Researcher: The target is a DUF4406 domain-containing protein from Aeromonas: MAKIYIAGPMAGLPNFNRDAFRHEAKRLQSAGHATLASAFLPAFVEPHKREAIIFSVDQVVMLPGWERCPQATAEHALAIKLGKPVILTSIPHEEAA

The starting design is a 63-residue minibinder: MSLEEKKKLVEKYSRLFKIIEKIIRKIVKEESEGGEEEVEEKIERIITKVRTIMMFLLAEELN

Computed backbone of the complex, before any changes:
Amino acid sequence: MAKIYIAGPMAGLPNFNRDAFRHEAKRLQSAGHATLASAFLPAFVEPHKREAIIFSVDQVVMLPGWERCPQATAEHALAIKLGKPVILTSIPHEEAA
Amino acid sequence: MSLEEKKKLVEKYSRLFKIIEKIIRKIVKEESEGGEEEVEEKIERIITKVRTIMMFLLAEELN
């Protein structure tokens, strides 16, 4: 079991992209992992604790489109500097090959 | 940088952001005339931008 932080774009997307976050959370939970996601951090999780959350997790997973989201990009950079494994769920580009 | 030094740095940024959030909330609530829900949405948009900047700065300092 690992604790996995899910990051990705929210603003400008339908329902703040919650369906994508929920789908990935369910996939990881089905594999036996605990998940945290920026889209599901409720008001009781104070905003100043988000950096500490990334410090505490075992892995970070990036949803598609994270490169266009400043918050997700910052979380990615922070995860790299903290030495957390960063997994991209997909790179959906015809040119990626 | 040691793990303990990284932890202290993360905690420092968390404390700074907490102070900044309180200031932002006070200013926006005092200067805005919208309903409570509209004011909270404005605060959240501003807070998200500031958090993003602070995370980039933290990542640079962690180098």
């Amino acid at each position: 079991m690992a604790k996995i932080y899910i990051a990705g774009p929210m603003a400008g997307l339908p329902n703040f992209n919650r369906d994508a976050f929920r789908h990935e959370a369910k996939r990881l939970q089905s594999a036996g992992h605990a998940t945290l996601a920026s889209a599901f951090l409720p008001a009781f999780v104070e905003p100043h604790k988000r950096e500490a959350i990334i410090f505490s997790v075992d892995q970070v997973v990036m949803l598609p489109g994270w490169e266009r989201c400043p918050q997700a990009t910052a979380e990615h950079a922070l995860a790299i500097k903290l030495g957390k494994p960063v997994i991209l769920t997909s790179i959906p580009h015809e040119e990626a090959a | 940088m040691s793990l303990e030094e990284k932890k202290k740095l993360v905690e420092k940024y968390s404390r700074l952001f907490k102070i900044i959030e309180k200031i932002i909330r006070k200013i926006v609530k005092e200067e805005s005339e919208g309903g409570e829900e509209e004011v909270e949405e404005k605060i959240e948009r501003i807070i998200t931008k500031v958090r993003t900047i602070m995370m980039f700065l933290l990542a640079e300092e962690l180098n």

How does it sit?

Modeller: Two binder helices lie against a largely helical surface. The first covers the target's Pro47, His48, Glu51, Ala52 and Phe55. The second runs from the target's Pro47 across Ala74, Ala77 and Leu78, and the binder's Leu62, just beyond it, meets the target's Lys81 and Leu82. All structures and outcomes here are computed, with no experimental check.

Researcher: In the first round, is binding enhanced by changing the binder's glutamate 21 to phenylalanine and arginine 51 to histidine?

Modeller: Yes, it is predicted to be, and this becomes the parent sequence. Arg51 sits near the target's Arg50, a like charge. His51 probably eases that repulsion, and it hydrogen bonds to the target's Glu51 and Pro47 backbone. Phe21 touches that proline as glutamate did, but offers it a nonpolar ring. Either edit could be responsible.

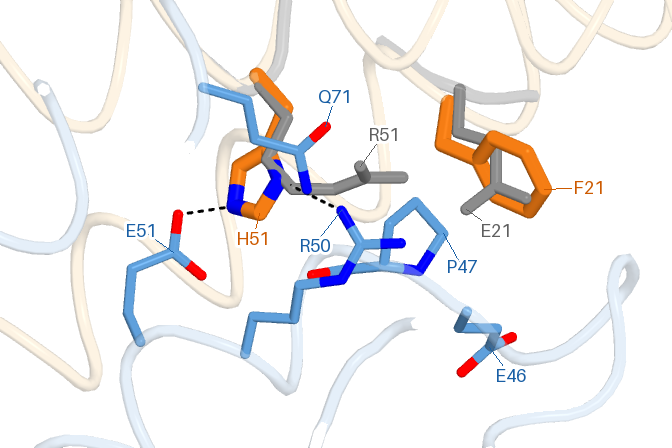
Arginine 51 to histidine and glutamate 21 to phenylalanine, with old side chains gray, new ones orange, and target residues, including Pro47, Arg50 and Glu51, blue. Throughout, dashed lines are the polar contacts of just the one model drawn; the text counts only contacts that most of the models share.

Researcher: Should phenylalanine 21 to tyrosine with alanine 59 to glycine be avoided?

Modeller: Yes, predicted binding drops sharply, and the binder cannot be placed reliably. In the parent sequence, Phe21 meets the target's Pro47 and Ala59 its Ala77. Glycine removes a methyl group and tends to loosen helices, but this pair alone cannot assign blame.

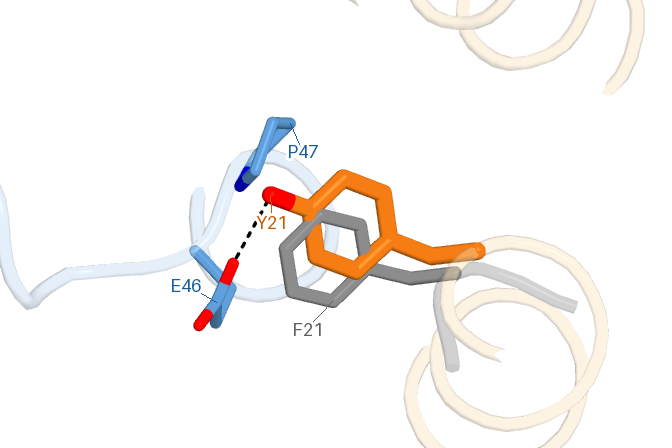
Phenylalanine 21 to tyrosine beside the target's Glu46 and Pro47.

Researcher: Is phenylalanine 21 to tyrosine with glutamate 41 to alanine a stronger or weaker binder?

Modeller: Neither; it is predicted to be on par, and the parent sequence stays. Tyr21 keeps the contact with the target's Pro47, while binder position 41 has no lasting contact either way. Tyrosine seems tolerable, which points to Gly59 as the previous round's problem.

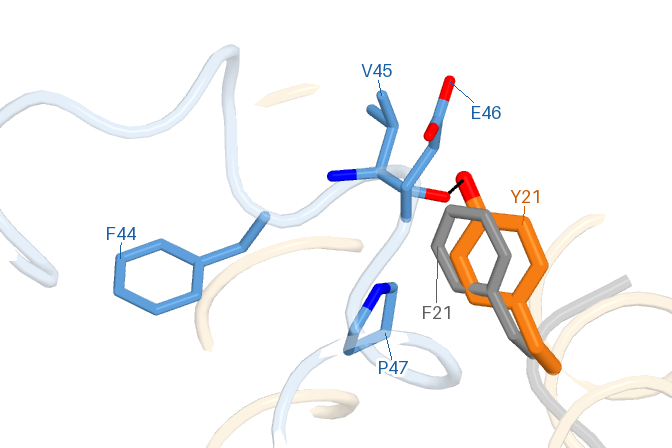
Phenylalanine 21 to tyrosine near the target's Phe44, Val45, Glu46 and Pro47.

Researcher: Is isoleucine 47 to phenylalanine with phenylalanine 56 to tyrosine worth it?

Modeller: Probably not; binding is predicted to fall. The binder's Phe47 reaches the target's His48 as well as Pro47, and Tyr56 adds a hydrogen bond to the target's Ala74 backbone. But the binder's Ser14 and His51 lose their bonds to the backbone of the target's His48 and Pro47. The added bulk may shift the binder.

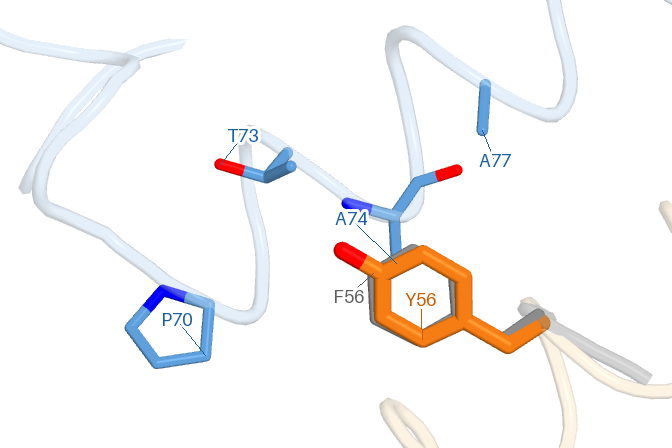
Phenylalanine 56 to tyrosine among the target's Pro70, Thr73, Ala74 and Ala77.

Researcher: What does leucine 62 to lysine do to recognition of the target?

Modeller: Recognition suffers badly in the prediction, with no dependable binding arrangement. Leu62 rests against the target's Lys81 and Leu82. Lysine plausibly spoils that nonpolar contact while bringing like charges together.

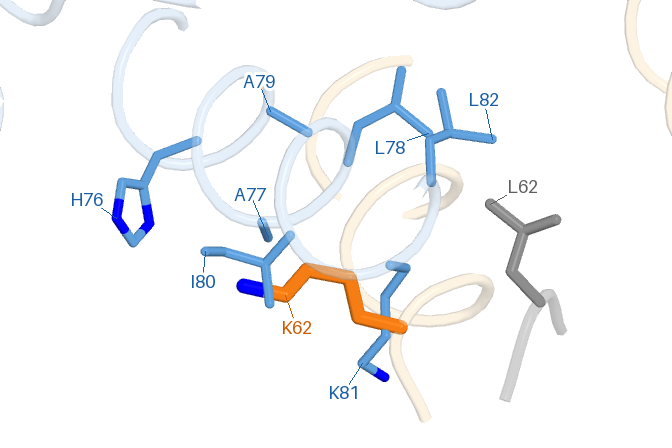
Leucine 62 to lysine, overlaid on the parent pose, near the target's Lys81 and Leu82.

Researcher: How would serine 14 to tyrosine with methionine 55 to histidine change engagement?

Modeller: It greatly weakens predicted engagement, leaving the binder's placement uncertain. Little Ser14 bonds to the target's His48 backbone, and flexible Met55 fits among the target's Glu51, Ala74 and Glu75. A rigid ring might crowd either site.

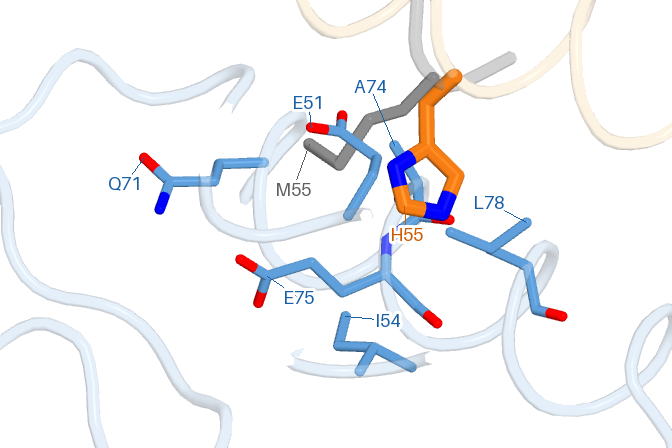
Methionine 55 to histidine among the target's Glu51, Ala74, Glu75 and Leu78.

Researcher: Does phenylalanine 17 to methionine enhance binding?

Modeller: Yes, predicted binding improves, and the edit joins the parent sequence. Phe17 touches the target's Pro47 and His48, whereas Met17 touches its His48 and Glu51. A flexible chain may follow this surface better than a flat ring.

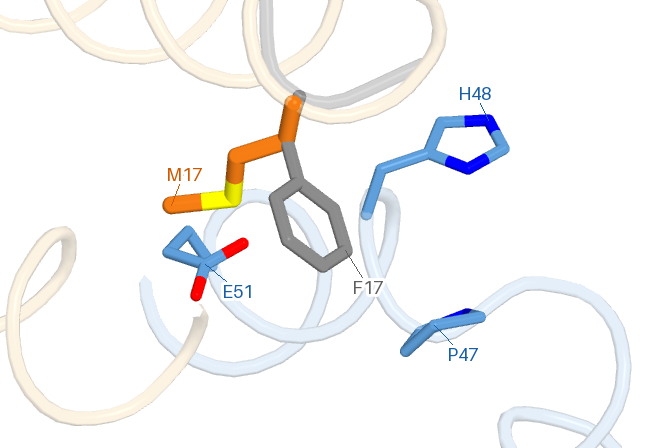
Phenylalanine 17 to methionine beside the target's Pro47, His48 and Glu51.

Researcher: Should we steer clear of serine 14 to histidine with lysine 18 to leucine?

Modeller: Yes, binding is expected to drop. His14 lies against the target's His48 and Lys49 but lacks serine's backbone hydrogen bond. Leu18 touches the target's His48 just as lysine does. The missing bond is a plausible cause, though neither edit appears alone.

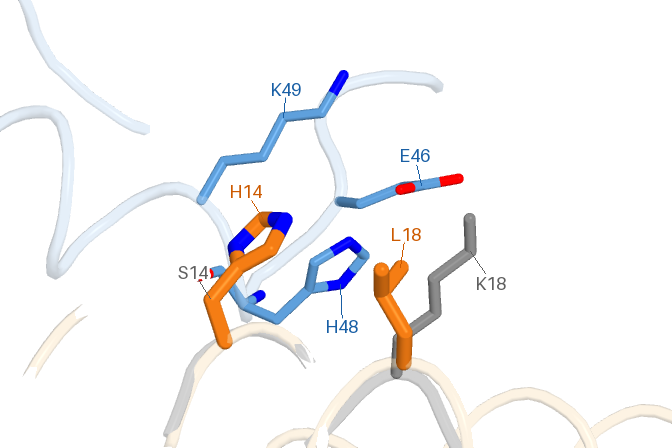
Serine 14 to histidine and lysine 18 to leucine near the target's His48 and Lys49.

Researcher: Is the leucine 62 to tryptophan variant stronger or weaker?

Modeller: Much weaker, by prediction, and it finds no convincing position on the target. Tryptophan is hydrophobic too, so the spot by the target's Lys81 and Leu82 seems to need leucine's size and shape as well as its nonpolar character.

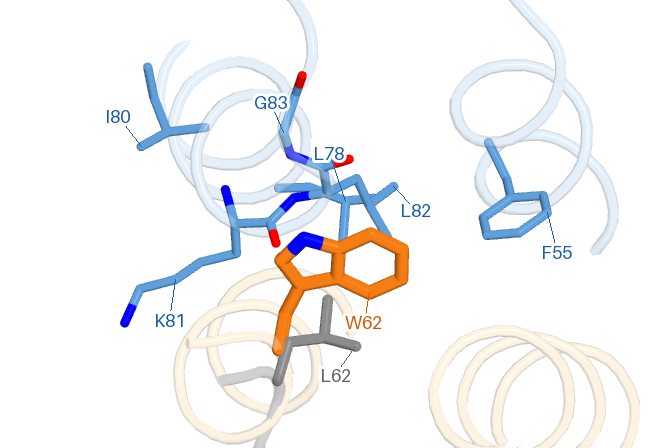
Leucine 62 to tryptophan, overlaid on the parent pose, near the target's Leu78, Lys81 and Leu82.

Researcher: What about leucine 3 to arginine with lysine 29 to arginine? Worth it?

Modeller: Probably, yes. A large gain in binding is predicted, and both enter the parent sequence. Arg3 meets the target's Phe55 as leucine did, and its charged group could favor that aromatic ring. Binder position 29 makes no regular contact before or after. The binder's Lys6 gains the target's Leu82 and Met55 gains its Leu78, while the binder's Ile47 contact and His51 backbone bond with the target's Pro47 disappear. That suggests a small repositioning, but neither edit is isolated.

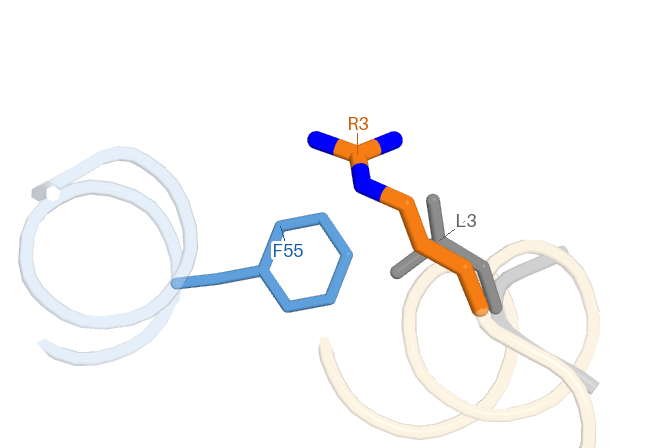
Leucine 3 to arginine beside the target's Phe55.

Researcher: How is recognition affected by phenylalanine 21 to alanine with histidine 51 to asparagine?

Modeller: Predicted recognition suffers greatly. Ala21 loses phenylalanine's hold on the target's Pro47 and His48. The binder's Asn51 keeps the hydrogen bond to the target's Glu51, but not histidine's packing against Pro47, Arg50 and Glu51. Both smaller side chains probably leave this end underfilled.

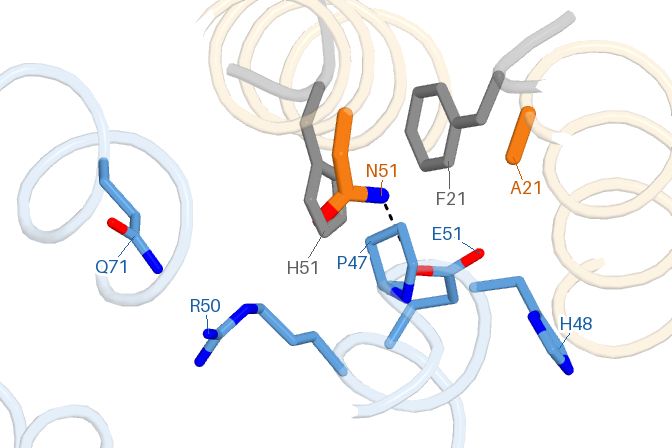
Histidine 51 to asparagine and phenylalanine 21 to alanine near the target's Pro47, His48, Arg50 and Glu51.

Researcher: How would phenylalanine 21 to tyrosine with leucine 62 to tyrosine alter engagement?

Modeller: It weakens modelled engagement considerably. Tyr21 keeps the target's Pro47 but loses His48. Tyr62 adds the target's Leu78 to leucine's contacts, yet the binder's Lys6 loses a hydrogen bond to the target's Lys81 backbone. Since Tyr21 looks neutral in an earlier parent sequence, bulk at 62 is the likelier cause.

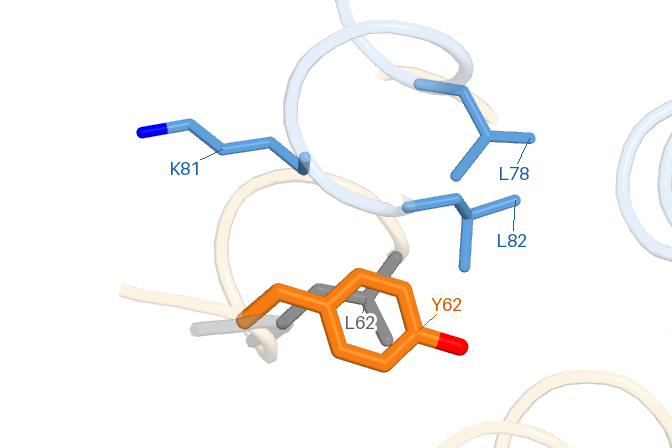
Leucine 62 to tyrosine against the target's Leu78, Lys81 and Leu82.

Researcher: Is binding enhanced by arginine 3 to tyrosine with phenylalanine 56 to leucine?

Modeller: No, it is predicted to diminish. Tyr3 still meets the target's Phe55, but the binder's Lys6 lets go of the target's Lys81 and Leu82. Phe56 spans the target's Thr73, Ala74 and Ala77, while leucine reaches only Ala74. Either loss could matter.

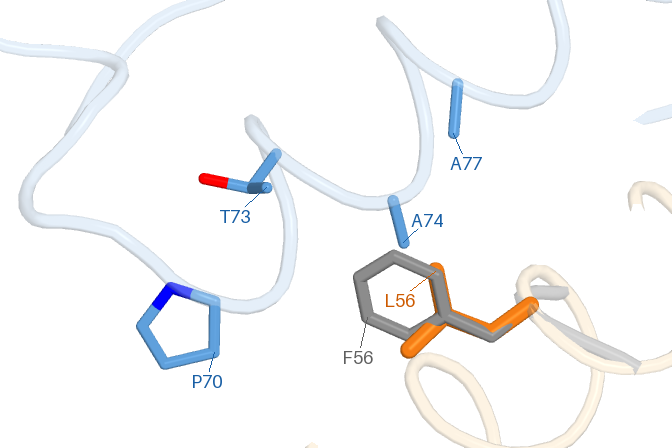
Phenylalanine 56 to leucine near the target's Thr73, Ala74 and Ala77.

Researcher: Should valine 10 to leucine with histidine 51 to asparagine be avoided?

Modeller: Yes, computed binding drops steeply. Leu10 retains valine's contacts with the target's Glu51 and Phe55 but loses Ala52. The binder's Asn51 again keeps its hydrogen bond without the packing. Both rounds with asparagine fare poorly, suggesting that the ring matters, though each carries another edit.

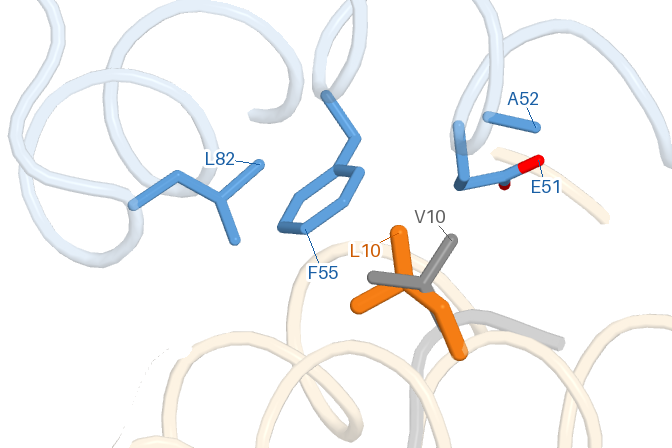
Valine 10 to leucine near the target's Glu51, Ala52 and Phe55.

Researcher: Does leucine 58 to tyrosine make a stronger or weaker binder?

Modeller: A far weaker one is predicted. Tyr58 touches the same target residues, Glu51 and Leu78, but the binder's Met55 loses Leu78. The larger ring may disturb its neighbour's fit.

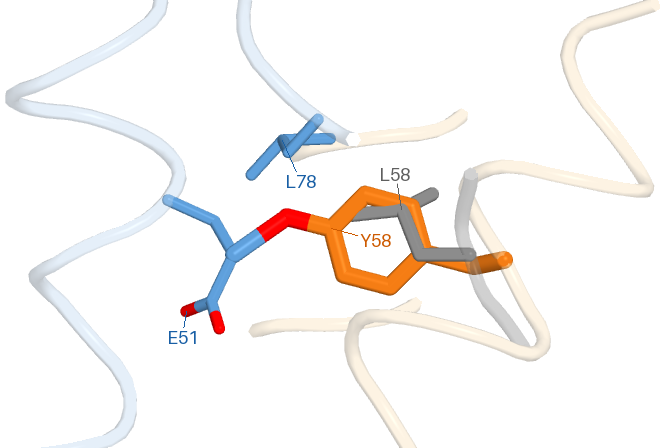
Leucine 58 to tyrosine beside the target's Glu51 and Leu78.

Researcher: And is arginine 3 to threonine with phenylalanine 21 to leucine worthwhile?

Modeller: Probably not; binding is predicted to fall a long way. Thr3 only grazes the target's Phe55, and Leu21 keeps its Pro47 but loses His48. The binder's Met17 also loses the target's Glu51. Some contacts with the target's Pro47 return, apparently too little to offset the shorter reach.

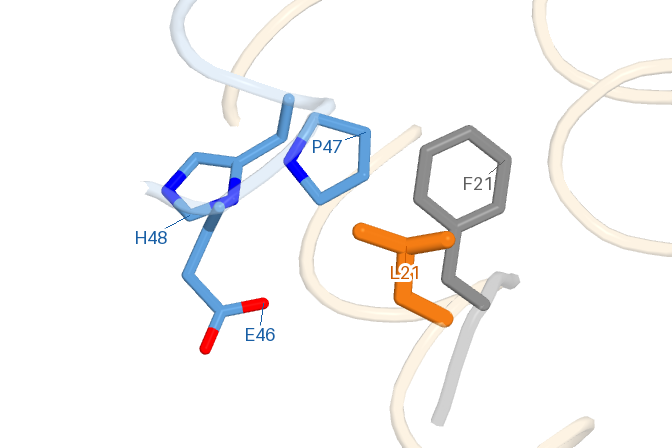
Phenylalanine 21 to leucine near the target's Glu46, Pro47 and His48.

Researcher: Which design comes out best overall?

Modeller: The parent sequence from round ten, which carries Arg3, Met17, Phe21, Arg29 and His51. It has a confidently modelled interface and much better predicted binding than the start: MSREEKKKLVEKYSRLMKIIFKIIRKIVREESEGGEEEVEEKIERIITKVHTIMMFLLAEELN

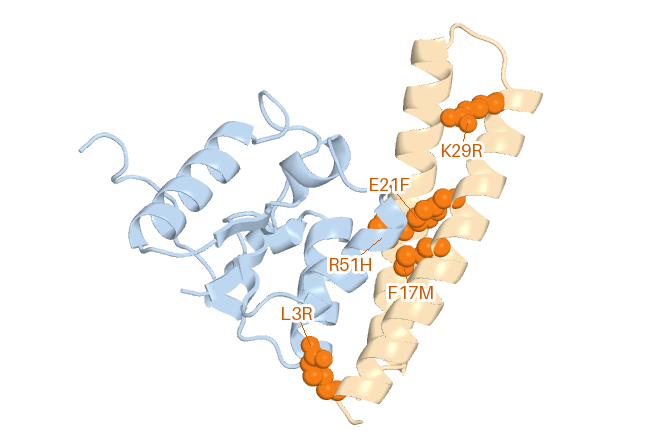
The final complex, with the target pale blue, the binder pale orange and side chains that differ from the start as orange spheres.

Researcher: So what does this target want from a binder?

Modeller: Around its Pro47, His48 and Glu51, the predictions favor an aromatic ring at binder position 21, flexible methionine at 17, small hydrogen-bonding serine at 14, and histidine at 51, which both packs and bonds. By its Phe55, they favor long arginine at 3 and compact valine at 10. From its Thr73 to Leu82, they favor closely fitting nonpolar groups: the binder's Met55, Phe56, Leu58, Ala59 and Leu62. Several of these preferences rest on paired edits.

The clearest things to avoid are tyrosine at 58 and lysine or large rings at 62. Glycine at 59 and shrinking 3, 21 or 51 also look unfavorable. In these predictions, an added contact often comes at the cost of others, so a side chain has to suit its neighbours as well as the target.